# Antibody substitutions against a FecR domain-containing protein

The target was a FecR domain-containing protein from Methylobacterium: MVAALATLAPERQTGAPTPLRIAVGPAWTAVSLAPVRAAPQLHVSGDGAFSLRIDGTRVVRVAPDEGITVGTSYLRSLELRATRPTIVTLAPQRD

The starting antibody Fv, numbered sequentially along each chain, was: VH: QVQLVQSGAEVKKPGASVKVSCKAFGYTFTDHEIHWVRQAPGQGLEWVGWIDPKSGTTNYAQKFQGRVTMTRDTSISTAYMELSRLRSDDTAVYYCARFDDDKDALDIWGQGTMVTVSS VL: DIQMTQSPSSVSASVGDRVTIACRASESVTSKLNWYQQRPGKAPQLLIYAASTLASGVPSRFSGSGSGTDFTLTINSLQPEDFATYYCQQNRYEPFTFGGGTKLEIK

Predicted complex (target, then binder):
């Protein structure tokens, strides 16, 4: 799902970053950081429970309908996982 | 009936390894993480880590990193925890427990496996 | 790691009493706080999850409250079977961490 978005060639850039939607399963899925660095913060939410692994070390559990905001300035890696198939939305936030 | 049944008590010497098994009944084994929690005699509960039986993905508490290995056999609905280079302060009851994503909690626990490490 | 501080470490109470047990997290765990009951010689059992939701089959005399860093477990009208040790546990961040336990003795 996520890989189909604007992946072949750069589209014209707008002022507003586009949210990414990623299908997540029980194996860790790496998030491409280039699109998410468009804003200083990233709001991450899912239609089910999921986990984030930040910089390969810190693991945070996120409940359904719960969101979490992650700063992007020093983010080295972001991985997602869910025991059951889950769609995770990553929305860059300017403020 | 949903339950987790663990292997029997073990007595080990320092430096040895132990492998504890945890067999699941009454639910789809691959739908839930299996967590391991230990309790030294007269002490509280200490989280060791988890395994996702579907993918085999694990995460371990830093304290156990390098000494613990969690595995599973999905064909017999069984999770395993192996702890190596045992020392006397590893003496504890080791529990496996099912993690339920909807509750965000350990909702079914095994009966526990006593591991005694003595010289 | 998130430090979980439980108080009191033990309490003696009579059947019919109201008992309150406190749990404090070293940083916010939102509402990702569970309570477990462990009877002597038995495995822990889930009592309350998401700070305040009773697990299936748990009597209504049990209740949980709080969010962020400060949580309480309350037992109204204490019964003989409530003689146990109670543990809080946060599951916001790994490693999941437990409080030190509160032993409830019935007198």
């Amino acid at each position: 799902m996520v890989a189909a978005l604007a992946t072949l060639a750069p589209e014209r850039q707008t002022g507003a970053p586009t949210p990414l939607r990623i299908a997540v399963g029980p194996a860790w899925t790496a998030v491409s950081l280039a699109p998410v660095r468009a804003a200083p913060q990233l709001h991450v939410s899912g239609d089910g429970a999921f986990s984030l692994r930040i910089d390969g070390t810190r693991v945070v559990r996120v409940a359904p309908d719960e969101g979490i905001t992650v700063g992007t300035s020093y983010l080295r890696s972001l991985e997602l996982r869910a025991t059951r198939p889950t769609i995770v939305t990553l929305a860059p936030q300017r403020d | 009936q949903v339950q987790l049944v663990q292997s029997g008590a073990e007595v080990k010497k320092p430096g040895a390894s132990v492998k504890v098994s945890c067999k699941a009944f009454g639910y789809t084994f691959t739908d839930h993480e299996i967590h391991w929690v230990r309790q030294a005699p007269g002490q509280g509960l200490e989280w060791v880590g988890w395994i996702d039986p579907k993918s085999g993905t694990t995460n371990y508490a830093q304290k156990f990193q390098g000494r613990v290995t969690m595995t599973r056999d999905t064909s017999i609905s069984t999770a395993y925890m192996e702890l190596s280079r045992l020392r006397s302060d590893d003496t504890a009851v080791y529990y496996c427990a099912r993690f339920d994503d909807d509750k965000d909690a350990l909702d079914i626990w095994g009966q526990g496996t006593m591991v005694t490490v003595s010289s | 790691d998130i430090q979980m501080t439980q108080s009191p470490s033990s309490v003696s109470a009579s059947v019919g009493d109201r008992v309150t047990i406190a749990c404090r997290a070293s940083e916010s765990v939102t509402s990702k706080l569970n309570w477990y009951q462990q009877r002597p010689g038995k495995a822990p059992q889930l009592l309350i999850y998401a700070a305040s939701t009773l697990a299936s089959g748990v009597p209504s005399r049990f209740s949980g409250s709080g969010s962020g860093t400060d949580f309480t477990l309350t037992i109204n009208s204490l019964q003989p079977e409530d003689f146990a040790t109670y543990y809080c546990q946060q599951n916001r961040y790994e490693p999941f961490t437990f409080g030190g336990g509160t032993k409830l003795e019935i007198k």

Every structure and binding outcome here came from prediction, and nothing was measured.

## Round 1: heavy-chain F99→Y and light-chain E94→Q

Heavy-chain F99→Y with light-chain E94→Q ranked far worse than the starting design, which remained the incumbent. The phenylalanine had packed against target R61, while the glutamate had formed a salt bridge with it. The variant could not be placed reliably on the target. Losing the charge pair was a plausible cause, but the added hydroxyl could also have mattered.

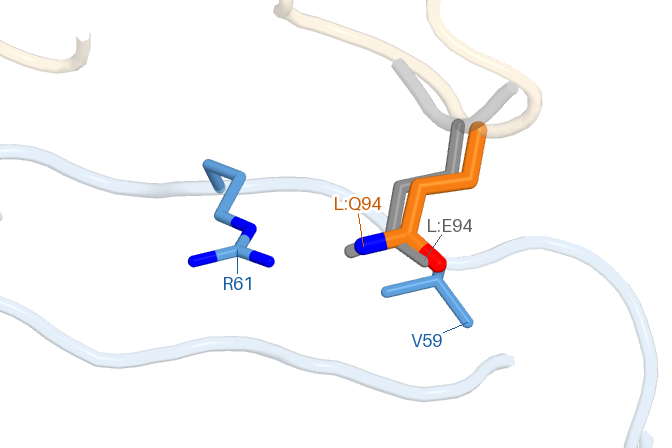
Light-chain E94→Q beside target V59 and R61, with the old side chain gray, the new one orange and target residues blue. The close-ups each come from a single predicted structure, whose polar contacts are dashed; only those that persist from model to model count as bonds in the text.

## Round 2: light-chain R92→K

Light-chain R92→K left predicted affinity essentially unchanged, so the incumbent stayed. Lysine lost one hydrogen bond to the backbone of target R61 but kept the backbone pairing with it, the packing against target V60 and the salt bridge to target E66. Either long, positive side chain apparently served.

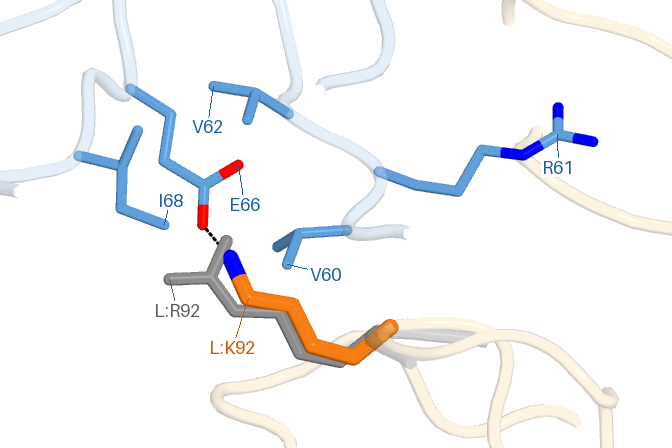
Light-chain R92→K near target V60, R61 and E66.

## Round 3: light-chain E27→R and R92→E

Predicted affinity decreased sharply with light-chain E27→R and R92→E, and both were dropped. The original residues had formed salt bridges with target R58 and E66, respectively. No dependable binding arrangement emerged, probably because the reversals set like charges against each other.

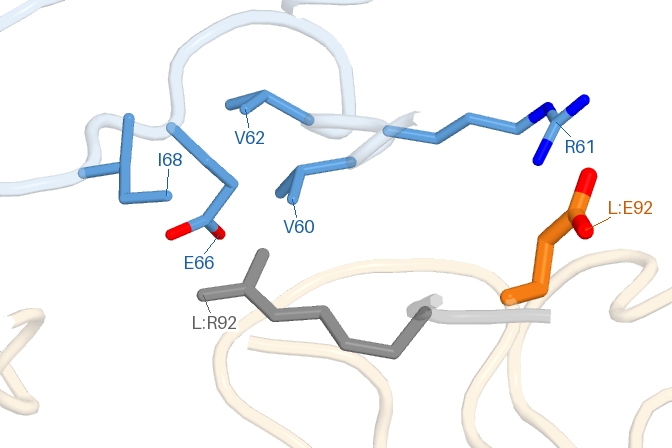
Light-chain R92→E near target V60, R61 and E66.

## Round 4: light-chain N91→S

Light-chain N91→S ranked better and became the incumbent. Both asparagine and serine only grazed target R61, so contacts did not explain the gain. The smaller side chain may have fitted more comfortably within CDR-L3.

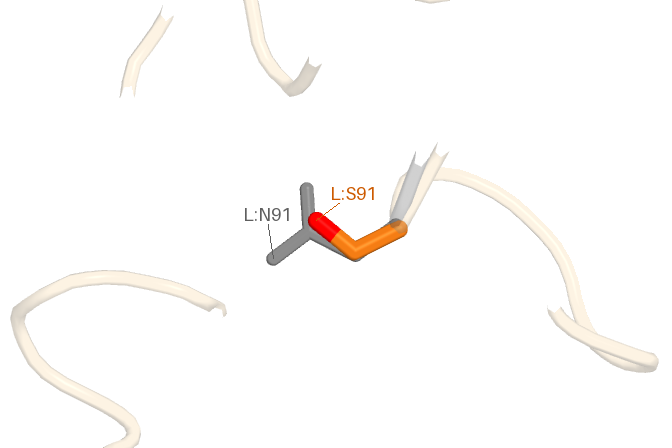
Light-chain N91→S, with no target residue close enough to draw.

## Round 5: light-chain E94→W

The light-chain E94→W variant was predicted to bind far more weakly and was discarded. Tryptophan still lay against target V59 but lost the backbone hydrogen bond to it and the salt bridge to target R61. That arginine also exchanged heavy-chain E33 for heavy-chain D101 and D104 as partners. The new salt bridges apparently could not replace the original arrangement.

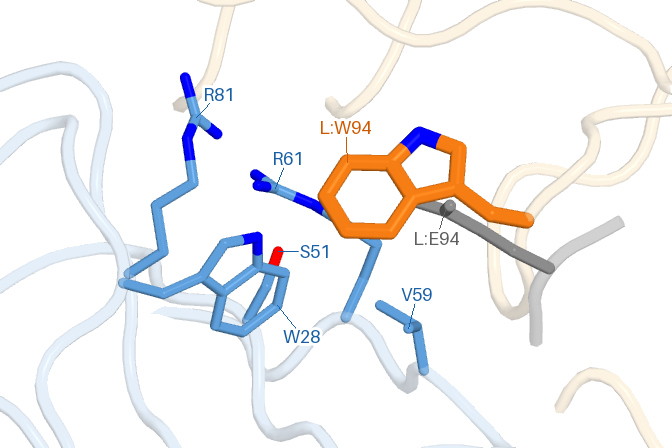
Light-chain E94→W among target W28, V59, R61 and R81.

## Round 6: light-chain Y93→W

Light-chain Y93→W ranked about level with the incumbent and was not kept. Tyrosine had packed against target R58 and V60, and the larger ring also reached target V59 and I68. Tyrosine seemed to cover enough of this surface already.

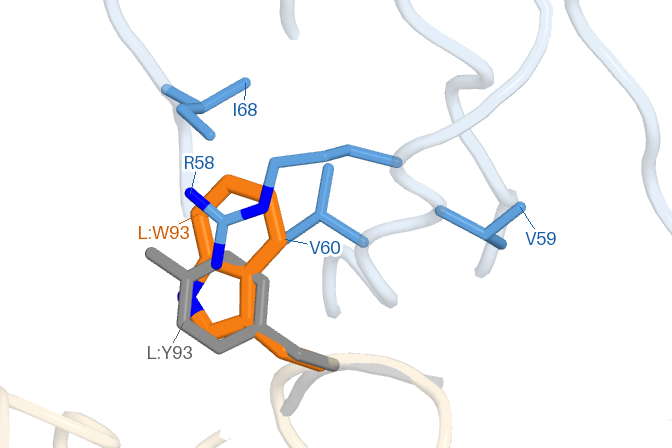
Light-chain Y93→W with target R58, V59, V60 and I68.

## Round 7: light-chain S91→Y

With light-chain S91→Y, predicted affinity decreased, so serine stayed. Tyrosine found no lasting target contact, and packing was lost between heavy-chain K54 and target P26 and between heavy-chain D101 and target A49. Bulk here may have shifted the surrounding loops.

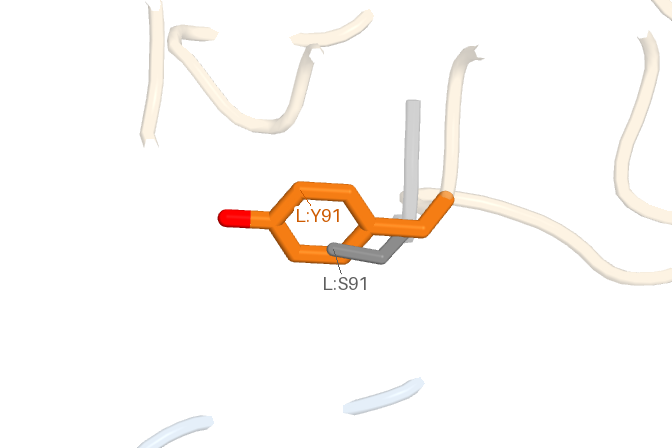
Light-chain S91→Y, with no target residue near enough to appear.

## Round 8: heavy-chain F99→D

Heavy-chain F99→D made no appreciable difference to predicted affinity, and phenylalanine was retained. Packing against target R61 gave way to a salt bridge with it, and heavy-chain D104 engaged it too. Arginine offers both a flat face and a positive charge, which may explain why a ring and an acid did comparably well.

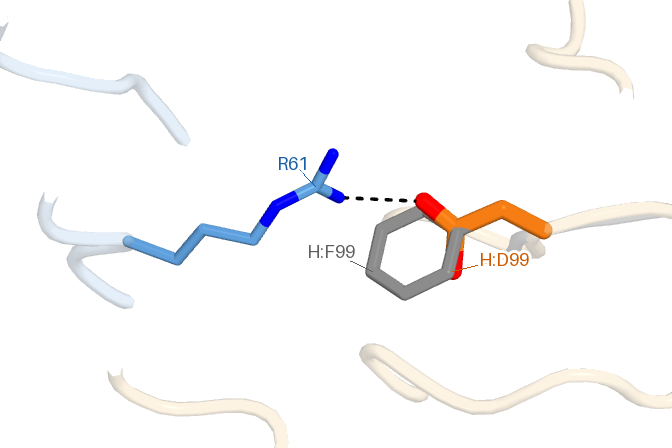
Heavy-chain F99→D beside target R61.

## Round 9: heavy-chain D104→Q

The design carrying heavy-chain D104→Q was predicted to bind more tightly and replaced the incumbent. Aspartate had only brushed target R61 and A63, whereas glutamine packed against that alanine. Light-chain K32 also gained contacts with target R61 and V62. A longer, neutral side chain probably suited the small nonpolar patch better.

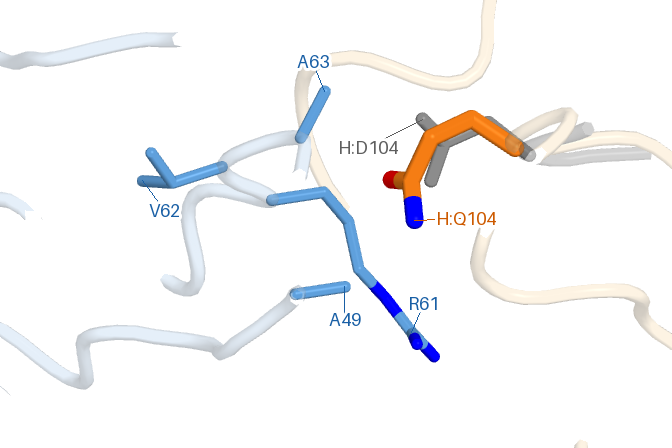
Heavy-chain D104→Q near target A49, R61, V62 and A63.

## Round 10: heavy-chain W50→T and Q104→E

Together, heavy-chain W50→T and Q104→E ranked far worse and were rejected. Threonine could not reproduce tryptophan's packing against target R81, and glutamate scarcely reached target A63. The light chain also lost packing along target V60 to V62. The missing ring, the added charge or both could have been responsible.

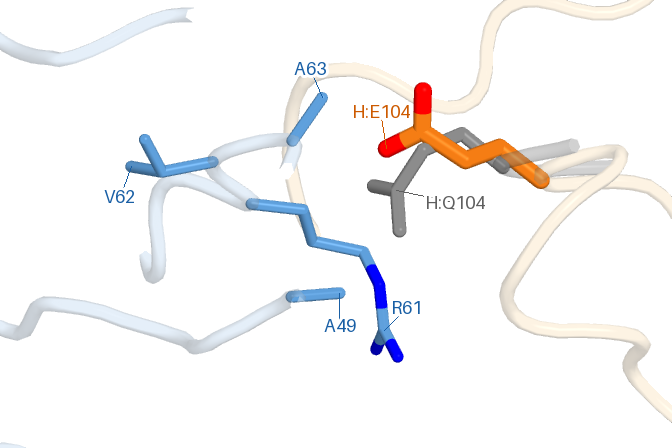
Heavy-chain Q104→E near target A49, R61, V62 and A63.

## Round 11: heavy-chain E33→A

Heavy-chain E33→A caused a large decrease in predicted affinity, leaving the incumbent in place. Glutamate had formed salt bridges with target R61 and R81 and a hydrogen bond with target T83. Alanine can make none of these, which likely explained why no convincing complex was predicted.

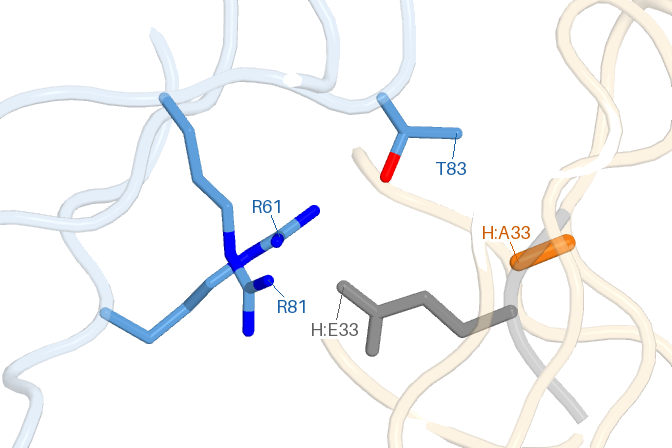
Heavy-chain E33→A with target R61, R81 and T83.

## Round 12: light-chain K32→S and S91→D

The ranking hardly moved with light-chain K32→S and S91→D, and the pair was not adopted. Serine gave up lysine's contacts with target R61 and V62 and its salt bridge to target E66, while aspartate only skimmed target R61. Either the lysine was worth less than its contacts suggested, or the substitutions offset each other.

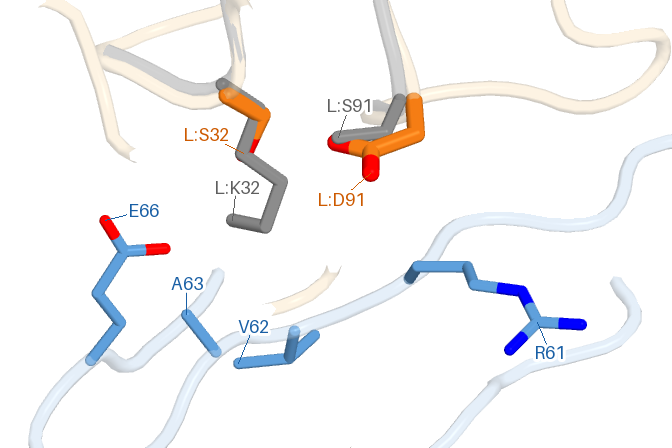
Light-chain K32→S and S91→D near target R61, V62, A63 and E66.

## Round 13: heavy-chain D52→Y and T57→A

Heavy-chain D52→Y with T57→A was predicted to bind more weakly, so the incumbent held. Tyrosine traded aspartate's salt bridge to target R81 for packing against target P26 and T83 and a hydrogen bond to the latter's backbone. Hydrogen bonds from heavy-chain T57 and S55 to the backbone of target P26 disappeared. This round could not assign the cost to either substitution.

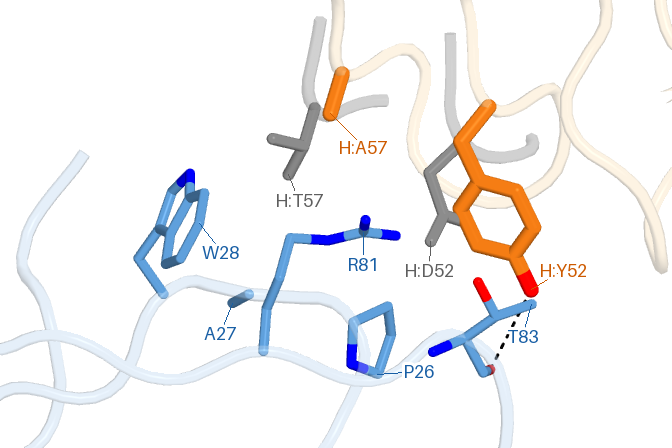
Heavy-chain D52→Y and T57→A around target P26, R81 and T83.

## Round 14: heavy-chain D52→Y and light-chain K32→S

Predicted affinity increased with heavy-chain D52→Y and light-chain K32→S, and both entered the incumbent. Tyrosine again engaged target P26 and T83. Serine shed lysine's contacts, while light-chain T30 gained a hydrogen bond to target E66 and heavy-chain D101 gained one to target T83. Neither substitution was tested alone, so the contrast with round 13 could have reflected keeping heavy-chain T57, removing the lysine, or both.

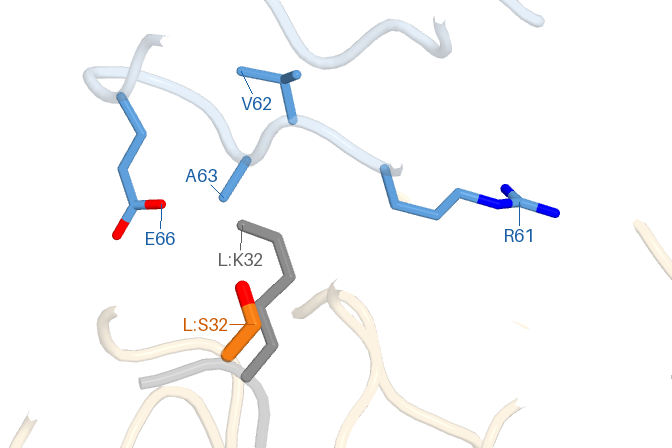
Light-chain K32→S near target R61, V62, A63 and E66.

## Round 15: heavy-chain E33→Q and D102→R

Heavy-chain E33→Q plus D102→R ranked far worse and went no further. Glutamine hydrogen-bonded to target R61 and T83 but lacked glutamate's salt bridges to target R61 and R81. The new arginine lost aspartate's salt bridge to target R84 and found no stable partner. Removing acids from this arginine-rich site was the likely problem.

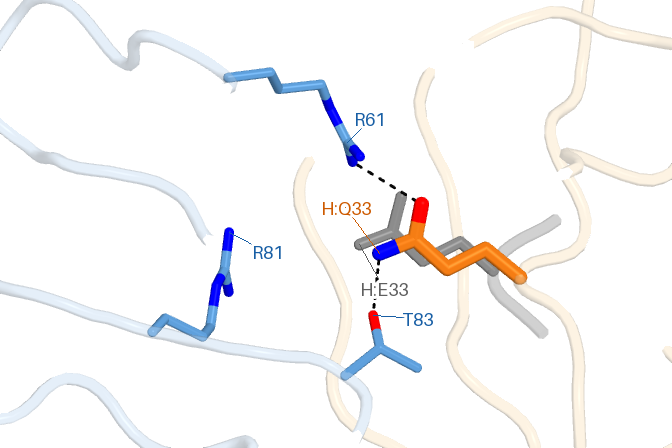
Heavy-chain E33→Q with target R61, R81 and T83.

## Round 16: light-chain T30→N and S32→K

With light-chain T30→N and S32→K, the antibody was predicted to bind much more weakly, and neither was kept. Asparagine preserved the hydrogen bond to target E66, and lysine contacted target R61, V62, A63 and E66. However, heavy-chain Q104 lost its packing against target A63, and heavy-chain D101 its bond to target T83. Lysine may have crowded CDR-H3, although a cost from asparagine could not be excluded.

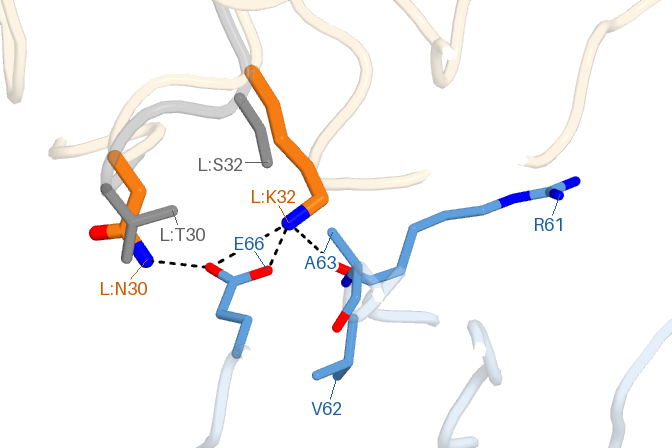
Light-chain T30→N and S32→K near target R61, V62, A63 and E66.

## Round 17: heavy-chain Q104→D

Heavy-chain Q104→D decreased predicted affinity steeply, so glutamine remained. Aspartate no longer rested against target A63, and heavy-chain D101 lost its packing against target A49. This reversal of round 9 supported the inference that the position needed reach without negative charge.

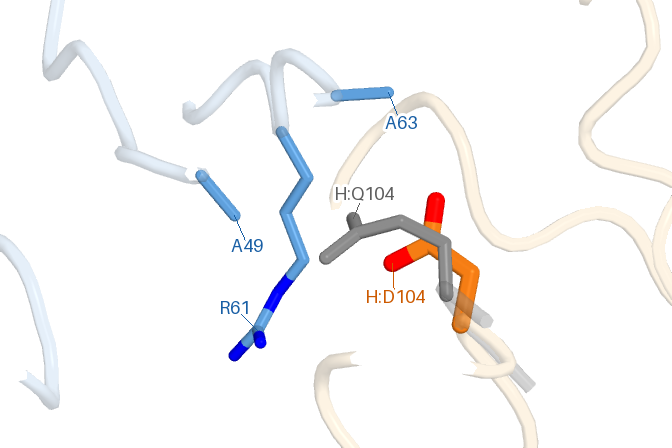
Heavy-chain Q104→D near target A49, R61 and A63.

## The final design

The best design carried heavy-chain D52→Y and D104→Q with light-chain K32→S and N91→S, and it ranked far better than the start, with a confidently predicted interface.

Its sequence was: VH: QVQLVQSGAEVKKPGASVKVSCKAFGYTFTDHEIHWVRQAPGQGLEWVGWIYPKSGTTNYAQKFQGRVTMTRDTSISTAYMELSRLRSDDTAVYYCARFDDDKQALDIWGQGTMVTVSS VL: DIQMTQSPSSVSASVGDRVTIACRASESVTSSLNWYQQRPGKAPQLLIYAASTLASGVPSRFSGSGSGTDFTLTINSLQPEDFATYYCQQSRYEPFTFGGGTKLEIK

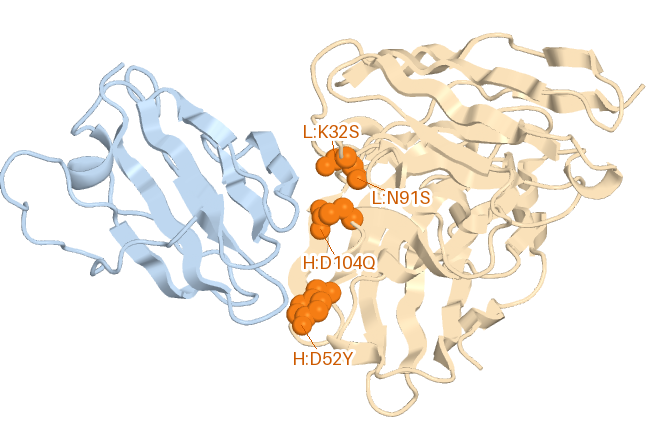
The final complex, with the target pale blue, the antibody pale orange and side chains that differ from the start as orange spheres.

## What this target wanted from a binder

The predictions favored acids facing the target's arginines: heavy-chain E33 at target R61 and R81, and light-chain E94 at target R61. Light-chain E27 at target R58 and heavy-chain D102 at target R84 fitted this pattern, though each was changed only in a pair. Opposite target E66, light-chain position 92 accepted arginine or lysine.

Around these charges, the favored design packed aromatic rings: heavy-chain W50 against target R81, heavy-chain Y52 against target P26 and T83, and light-chain Y93 against target R58 and V60. Heavy-chain position 99 took phenylalanine or aspartate beside target R61. The predictions also preferred neutral heavy-chain Q104 against target A63 and a small serine at light-chain position 91 and, less certainly, 32.

They argued against removing or reversing the central charges, placing an acid at heavy-chain position 104, and adding bulk at light-chain position 91 or 94. Extra contacts alone did not reliably increase predicted affinity.